# Tuning a nanobody against Mini-ribonuclease 3

The target, Mini-ribonuclease 3 from Bacillota (possibly one domain of the protein): MFFKDLHIKDIADIPVLSLAYIGDAVYDLYVREHLLAKGCFKPTDLHKMAVVYVNAKGQKQSLMKIMDILTEKELNCVQRGRNAKPRSKPKNADAADYSYATALEALVGYLYINKEYERLDYLLGIMLDI

The starting nanobody: QVQLQESGGGLVQAGGSLRLSCATSTHISGRKSMAWFRQAPGKEREFVAVLILIVDFTDYANSVKNRFTISRDNAKNTVYLQMNSLKPEDTAVYYCAARDLGKRAKDPSNVDNWGQGTQVTVSS

Backbone model:
Amino acid sequence: MFFKDLHIKDIADIPVLSLAYIGDAVYDLYVREHLLAKGCFKPTDLHKMAVVYVNAKGQKQSLMKIMDILTEKELNCVQRGRNAKPRSKPKNADAADYSYATALEALVGYLYINKEYERLDYLLGIMLDI
Amino acid sequence: QVQLQESGGGLVQAGGSLRLSCATSTHISGRKSMAWFRQAPGKEREFVAVLILIVDFTDYANSVKNRFTISRDNAKNTVYLQMNSLKPEDTAVYYCAARDLGKRAKDPSNVDNWGQGTQVTVSS
Repeated sequence: MFFKDLHIKDIADIPVLSLAYIGDAVYDLYVREHLLAKGCFKPTDLHKMAVVYVNAKGQKQSLMKIMDILTEKELNCVQRGRNAKPRSKPKNADAADYSYATALEALVGYLYINKEYERLDYLLGIMLDI
Repeated sequence: QVQLQESGGGLVQAGGSLRLSCATSTHISGRKSMAWFRQAPGKEREFVAVLILIVDFTDYANSVKNRFTISRDNAKNTVYLQMNSLKPEDTAVYYCAARDLGKRAKDPSNVDNWGQGTQVTVSS
């Protein structure tokens, strides 16, 4: 990962929605790099393919692939993300899809902030079929 | 060491229903996953359903999806398998299973504790 010199104090105090905020960016970056590695170079194709993974339905499907291999600490993070109250819901969004998408983003952010890069790479590989 | 005891098996006509129970000797910890497996004569034990207690996540084998439901009652230290629309192919000994988190639930080698099993027979 790129920011080896950053140090975040009191990681346990970070709100779960802030973890999800970070995880959204990390997951999106990993998806785009994965698509480039598969030869998806054109920006319009990259965007179209990436949306399939990063929308709420795609994120829920990805989380379902790894749920049974998560540790207790990781499952606690998922539960916190699922229980987070949304500030607003899109009118057409499935509430369950949104909850699971937030949970995936919280998990990704949690692992990234805790510098669990090998674990994060392992789980992302499973979620993206690498 | 958690002790598991299944009950509720029996003979039932195709299209019928049964509810299996798995009583545990201690409180069902949020740090465990609970599962049902089954074994037909001459076959390997196969995954049926899993419940991950921390997140109330459930998953099912494709052959039983939408017909079977895993659930729990923490006050009774019991995990259930509600089995609807039963088919002769569902005939097997059903096993309750417990394991620590972090390993594939569908793999029987990851089970720490097995119950004794309860026979389910579905007749045509």

The site is a mostly helical stretch of the target. M64, M67, I69 and L75 offer hydrophobic surface, D68 and E72 are acidic, and L70 and T71 lie in a loop. Farther along come N76, V78, Q79 and R82.

The nanobody meets this site with R31 in CDR1, with I52, I54, V55 and F57 in CDR2, and with L101, G102, R104 and A105 in CDR3. Numbering is sequential along each chain and follows no antibody scheme.

Every structure and binding outcome here is a computed prediction, not a measurement. Each round changes the nanobody and compares it with the reference, the best design so far.

## Round 1: R31N, I54E, V55T and R99G

Together, these changes score far below the starting design, and the variant cannot be placed confidently on the target. In the reference, R31 touches the target's E72, I54 lies against E72 and L75, V55 meets M67, L75 and Q79, and R99 grazes D68.

Putting glutamate beside an acid and making a hydrophobic contact polar could both hurt, but no single change can be blamed.

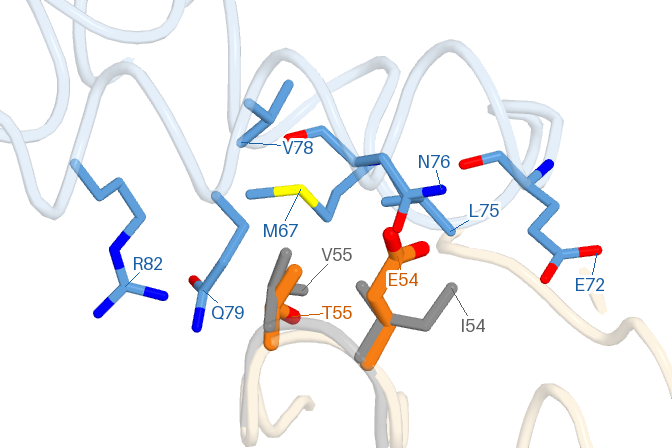
V55T and I54E overlaid on the earlier pose near M67, E72, L75 and Q79, with old side chains gray, new ones orange and target residues blue. Only one of the repeated predictions is pictured each time, with dashes for its possible hydrogen bonds; the text counts only contacts that most of the models share.

## Round 2: L101R and R104T

This pair is computed to be strongly unfavorable, leaving no reliable binding mode. L101 normally rests against the target's E72 and L75. R104 forms a salt bridge with D68, hydrogen-bonds to the backbone of K65 and touches I69. Threonine cannot supply that charge or reach, while arginine at 101 may suit L75 poorly.

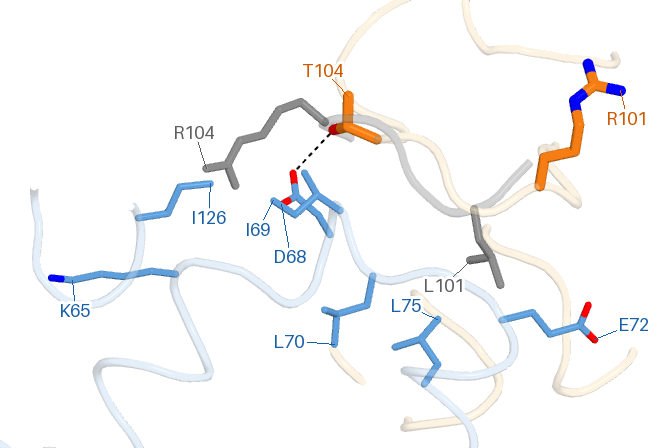
R104T and L101R near the target's K65, D68, I69, E72 and L75.

## Round 3: V55N

V55N alone makes a much poorer predicted binder, with no dependable placement. Valine's side chain sits among the target's M67, L75 and Q79, and its backbone hydrogen-bonds to R82. Asparagine could in principle keep that bond, so the likelier problem is a polar amide against a largely hydrophobic patch.

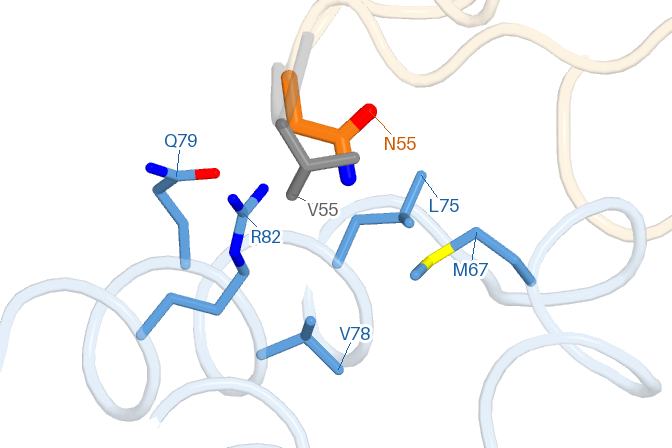
V55N beside the target's M67, L75, V78, Q79 and R82.

## Round 4: F57Y and G102L

The variant scores far below the reference, and its position on the target becomes uncertain. F57 covers the target's M64 and M67, while G102 makes a backbone-to-backbone hydrogen bond with L70. Such a close approach may leave little room for leucine, though tyrosine's added hydroxyl could also be responsible.

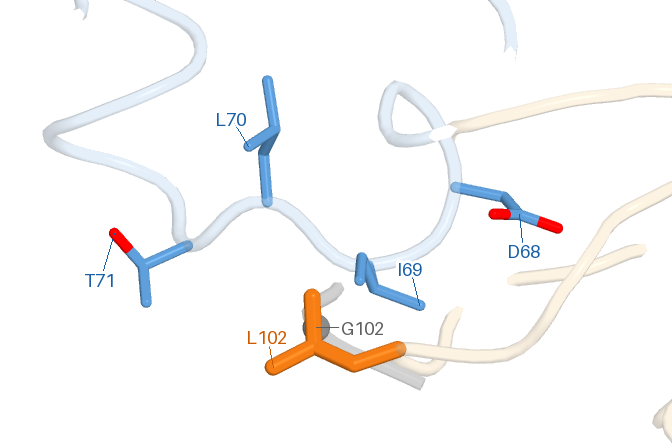
G102L next to the target's D68, I69, L70 and T71.

## Round 5: R104K

This conservative change is computed to be highly unfavorable, and no convincing complex emerges. Lysine keeps the positive charge but lacks arginine's broad guanidinium group, which may be what lets R104 engage the target's D68 and the backbone of K65 together. In this version of the loop, charge alone appears insufficient.

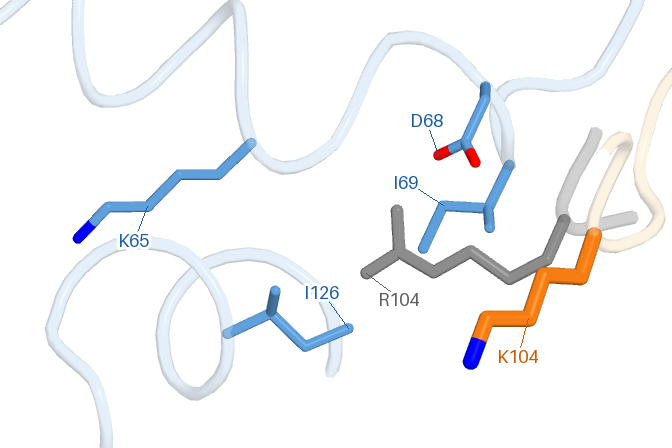
R104K with the target's K65, D68 and I69.

## Round 6: R31G, F57G, G102Y and K103R

The result is a far poorer predicted binder with no settled orientation. The glycines remove side chains that touch the target's E72, M64 and M67, and tyrosine adds bulk at the backbone contact with L70. K103 only brushes D68 and I69, so its replacement seems the mildest, but the effects cannot be separated.

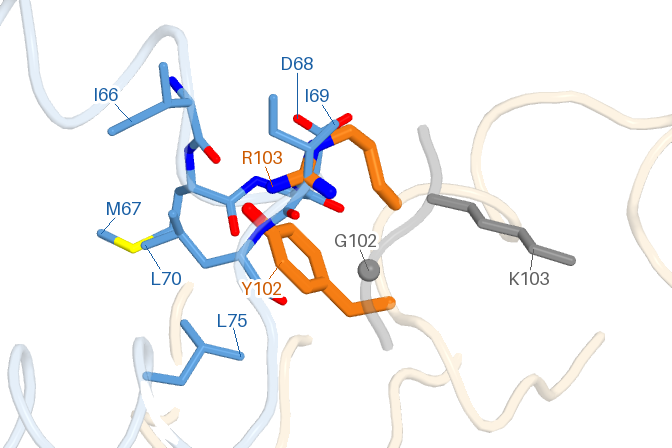
G102Y and K103R superimposed on the earlier pose, near the target's D68, I69 and L70.

## Round 7: L101V

L101V scores above the starting design and becomes the reference. Valine touches the same target residues as leucine, E72 and L75, so the contacts do not explain the gain. Its shorter, branched side chain may simply sit more comfortably while staying hydrophobic.

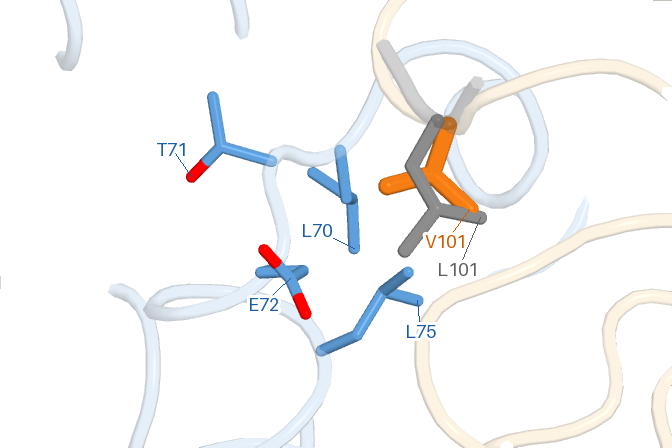
L101V facing the target's L70, T71, E72 and L75.

## Round 8: K32Y, L53Q, I54M and V101L

This set is computed to be strongly unfavorable and yields no trustworthy placement. V101L undoes the previous gain, and I54M alters a contact with the target's E72 and L75. K32 and L53 have no consistent target contact, though replacing them might reshape their loops. The cause remains unresolved.

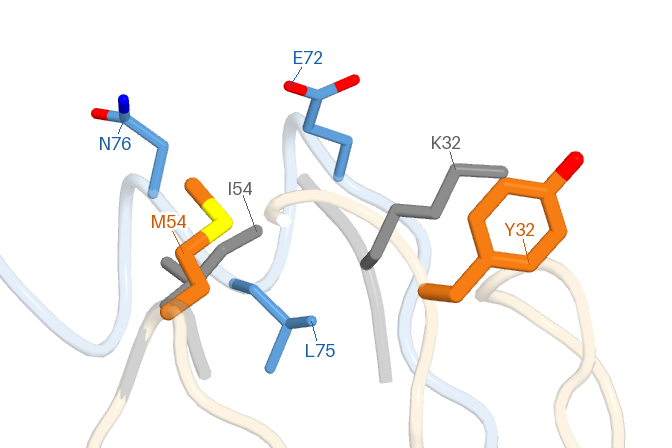
I54M and K32Y shown with the target's E72, L75 and N76.

## Round 9: R31D, I54M, R104P and A105S

This combination is a better predicted binder, and all four changes carry forward. Where I54 touched the target's E72 and L75, M54 lies along L75 and N76, with a backbone hydrogen bond to Q79. R31 had drifted out of steady contact, and D31 now touches E72 despite their like charges.

P104 keeps the contact with I69 but gives up arginine's bonds to K65 and D68. Meanwhile, S105 retains alanine's backbone bond to D68 and adds one from its hydroxyl, and the nanobody's R99 gains a salt bridge to D68.

R104 is therefore replaceable in this setting, perhaps because D68 finds other partners and proline steadies the loop. No one change can take the credit.

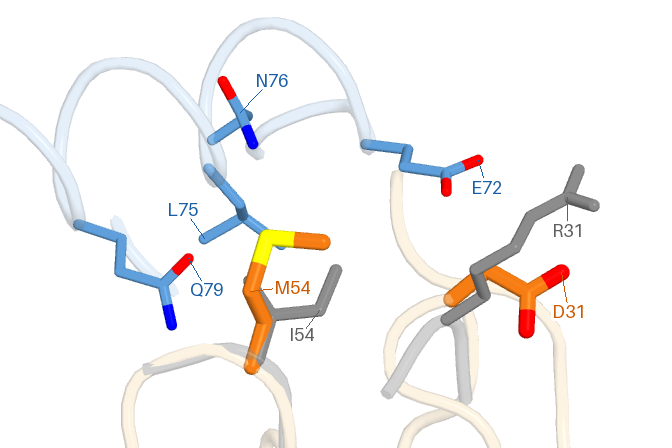
I54M and R31D alongside the target's E72, L75, N76 and Q79.

## Round 10: G102P and P104A

These changes score far below the new reference, with no credible docking arrangement. Proline at 102 restricts the backbone and removes its amide hydrogen, which could disrupt the bond with the target's L70. Alanine at 104 loosens the loop and offers I69 less surface. Either could contribute.

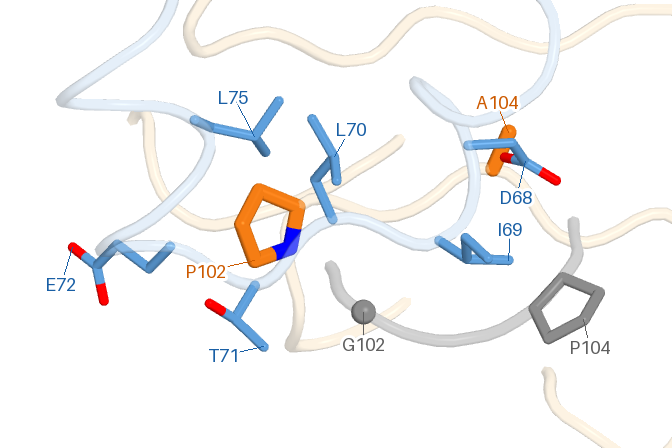
G102P and P104A mapped onto the earlier pose beside the target's D68, I69 and L70.

## Round 11: V101F

V101F scores about level with the reference, so valine stays. The ring keeps the contacts with the target's E72 and L75 and also reaches T71.

Elsewhere, the nanobody's V55 gains V78, F57 gains D68, and D56 forms a salt bridge with R82, while D31 loses E72 and I52 loses M67. The interface seems to accommodate the ring by trading contacts, so small size is not a requirement at 101.

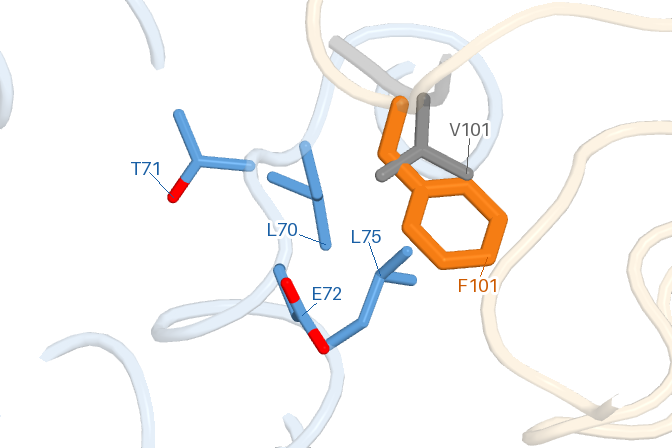
V101F against the target's L70, T71, E72 and L75.

## Round 12: R99K and D107Y

The pair is computed to be favorable and joins the reference. R99's salt bridge with the target's D68 disappears, and neither K99 nor the old or new residue at 107 touches the target consistently. The contacts offer no explanation, although an indirect effect on CDR3 shape is possible.

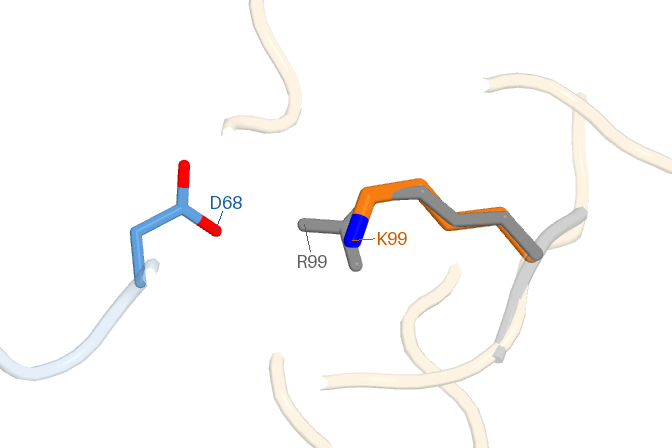
R99K shown with the target's D68.

## Round 13: V55I, V101Q, G102S and S105T

This variant is a much poorer predicted binder and cannot be positioned with confidence. Isoleucine enlarges the side chain against the target's M67 and L75, and glutamine brings polarity toward L75. Serine adds a side chain at the L70 backbone contact, while threonine may crowd the bonds to D68. Each change is modest, and their individual costs are unknown.

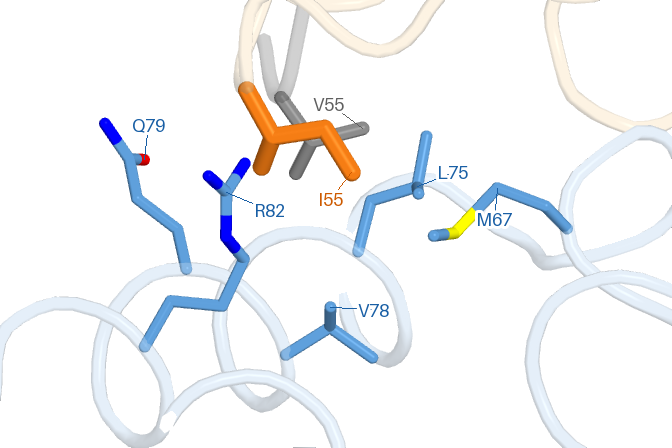
V55I among the target's M67, L75, V78, Q79 and R82.

## Round 14: D31V and F57G

The variant scores far below the reference, this time with an interface that can still be read. V31 keeps the contact with the target's E72 and removes the like-charge pairing. G57 loses M64 and only skims M67, although the nanobody's V55 picks up V78. Losing the aromatic cover over the methionines is the likelier cause, but it is not tested alone.

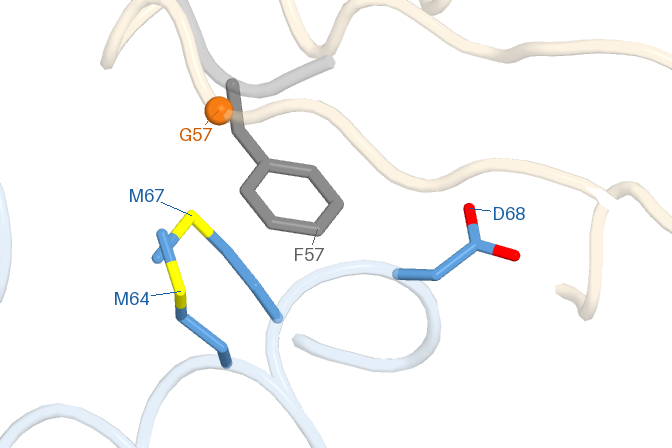
F57G near the target's M64, M67 and D68.

## Round 15: M54Y and F57D

Together these are computed to be very unfavorable, and the binding mode is left undefined. Tyrosine puts a rigid ring where flexible M54 follows the target's L75 and N76. Aspartate replaces the ring over M64 and M67 with a small charged group, a plausible mismatch for that hydrophobic surface.

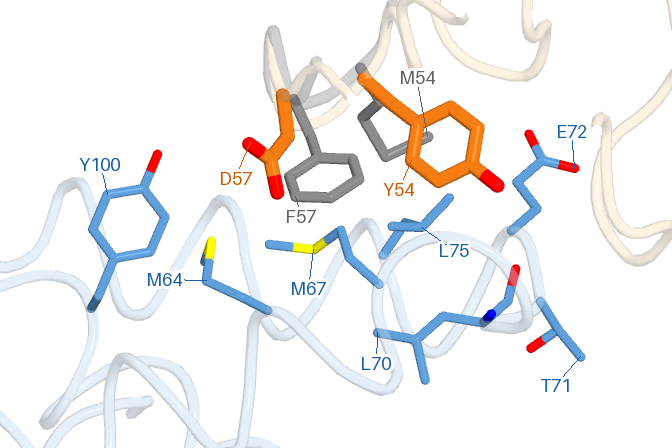
M54Y and F57D laid over the earlier pose, with the target's M64, M67, E72 and L75.

## Round 16: M54K and G102W

This pair makes a far poorer predicted binder, without a reliable placement. Lysine brings charge to the contact with the target's L75, and tryptophan adds great bulk where G102 meets the backbone of L70. Both are plausible liabilities.

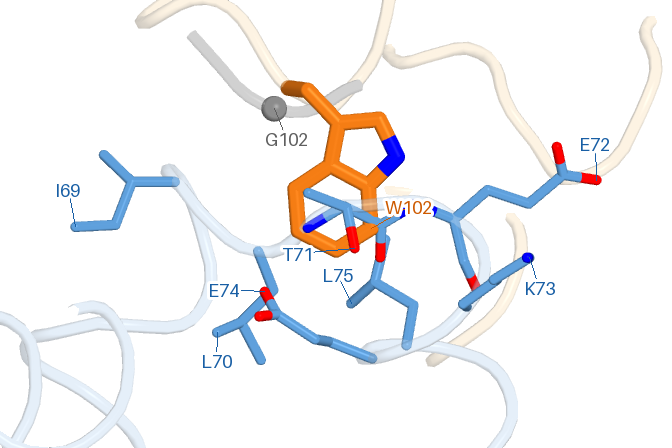
G102W superimposed on the earlier pose near the target's I69, L70, T71 and E72.

## The final design

The best design comes from round 12 and carries R31D, I54M, R99K, L101V, R104P, A105S and D107Y. It scores far above the start, with moderate confidence in its predicted interface.

Its sequence: QVQLQESGGGLVQAGGSLRLSCATSTHISGDKSMAWFRQAPGKEREFVAVLILMVDFTDYANSVKNRFTISRDNAKNTVYLQMNSLKPEDTAVYYCAAKDVGKPSKYPSNVDNWGQGTQVTVSS

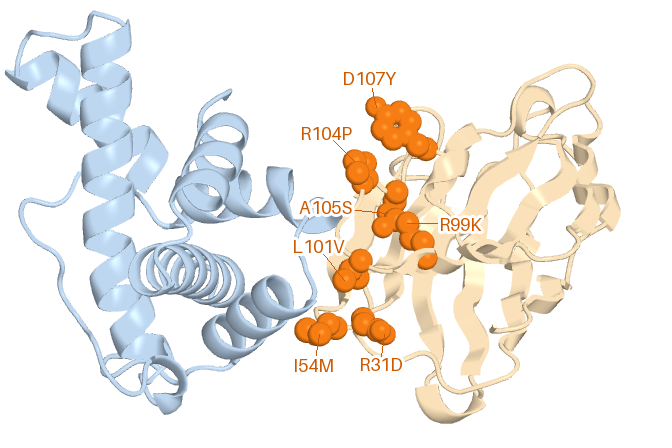
The whole final complex, with the target pale blue, the nanobody pale orange and side chains that differ from the start as orange spheres.

## What this target wants

The predictions favor hydrophobic cover over the target's M64, M67 and L75, supplied by the nanobody's I52, M54, V55, F57 and V101. At 101, valine beats leucine, and phenylalanine does about as well as valine. The backbones of M54 and V55 add hydrogen bonds to Q79 and R82.

In CDR3, they favor glycine at 102 against the backbone of the target's L70, with P104 against I69 and S105 hydrogen-bonding to D68. A salt bridge to D68 is not required, and D31 is tolerated beside E72.

The clearest things to avoid are asparagine at 55 and, in the starting loop, lysine at 104. The predictions also argue against charged residues at 54 and against replacing F57 or G102, though those changes are only ever tested alongside others.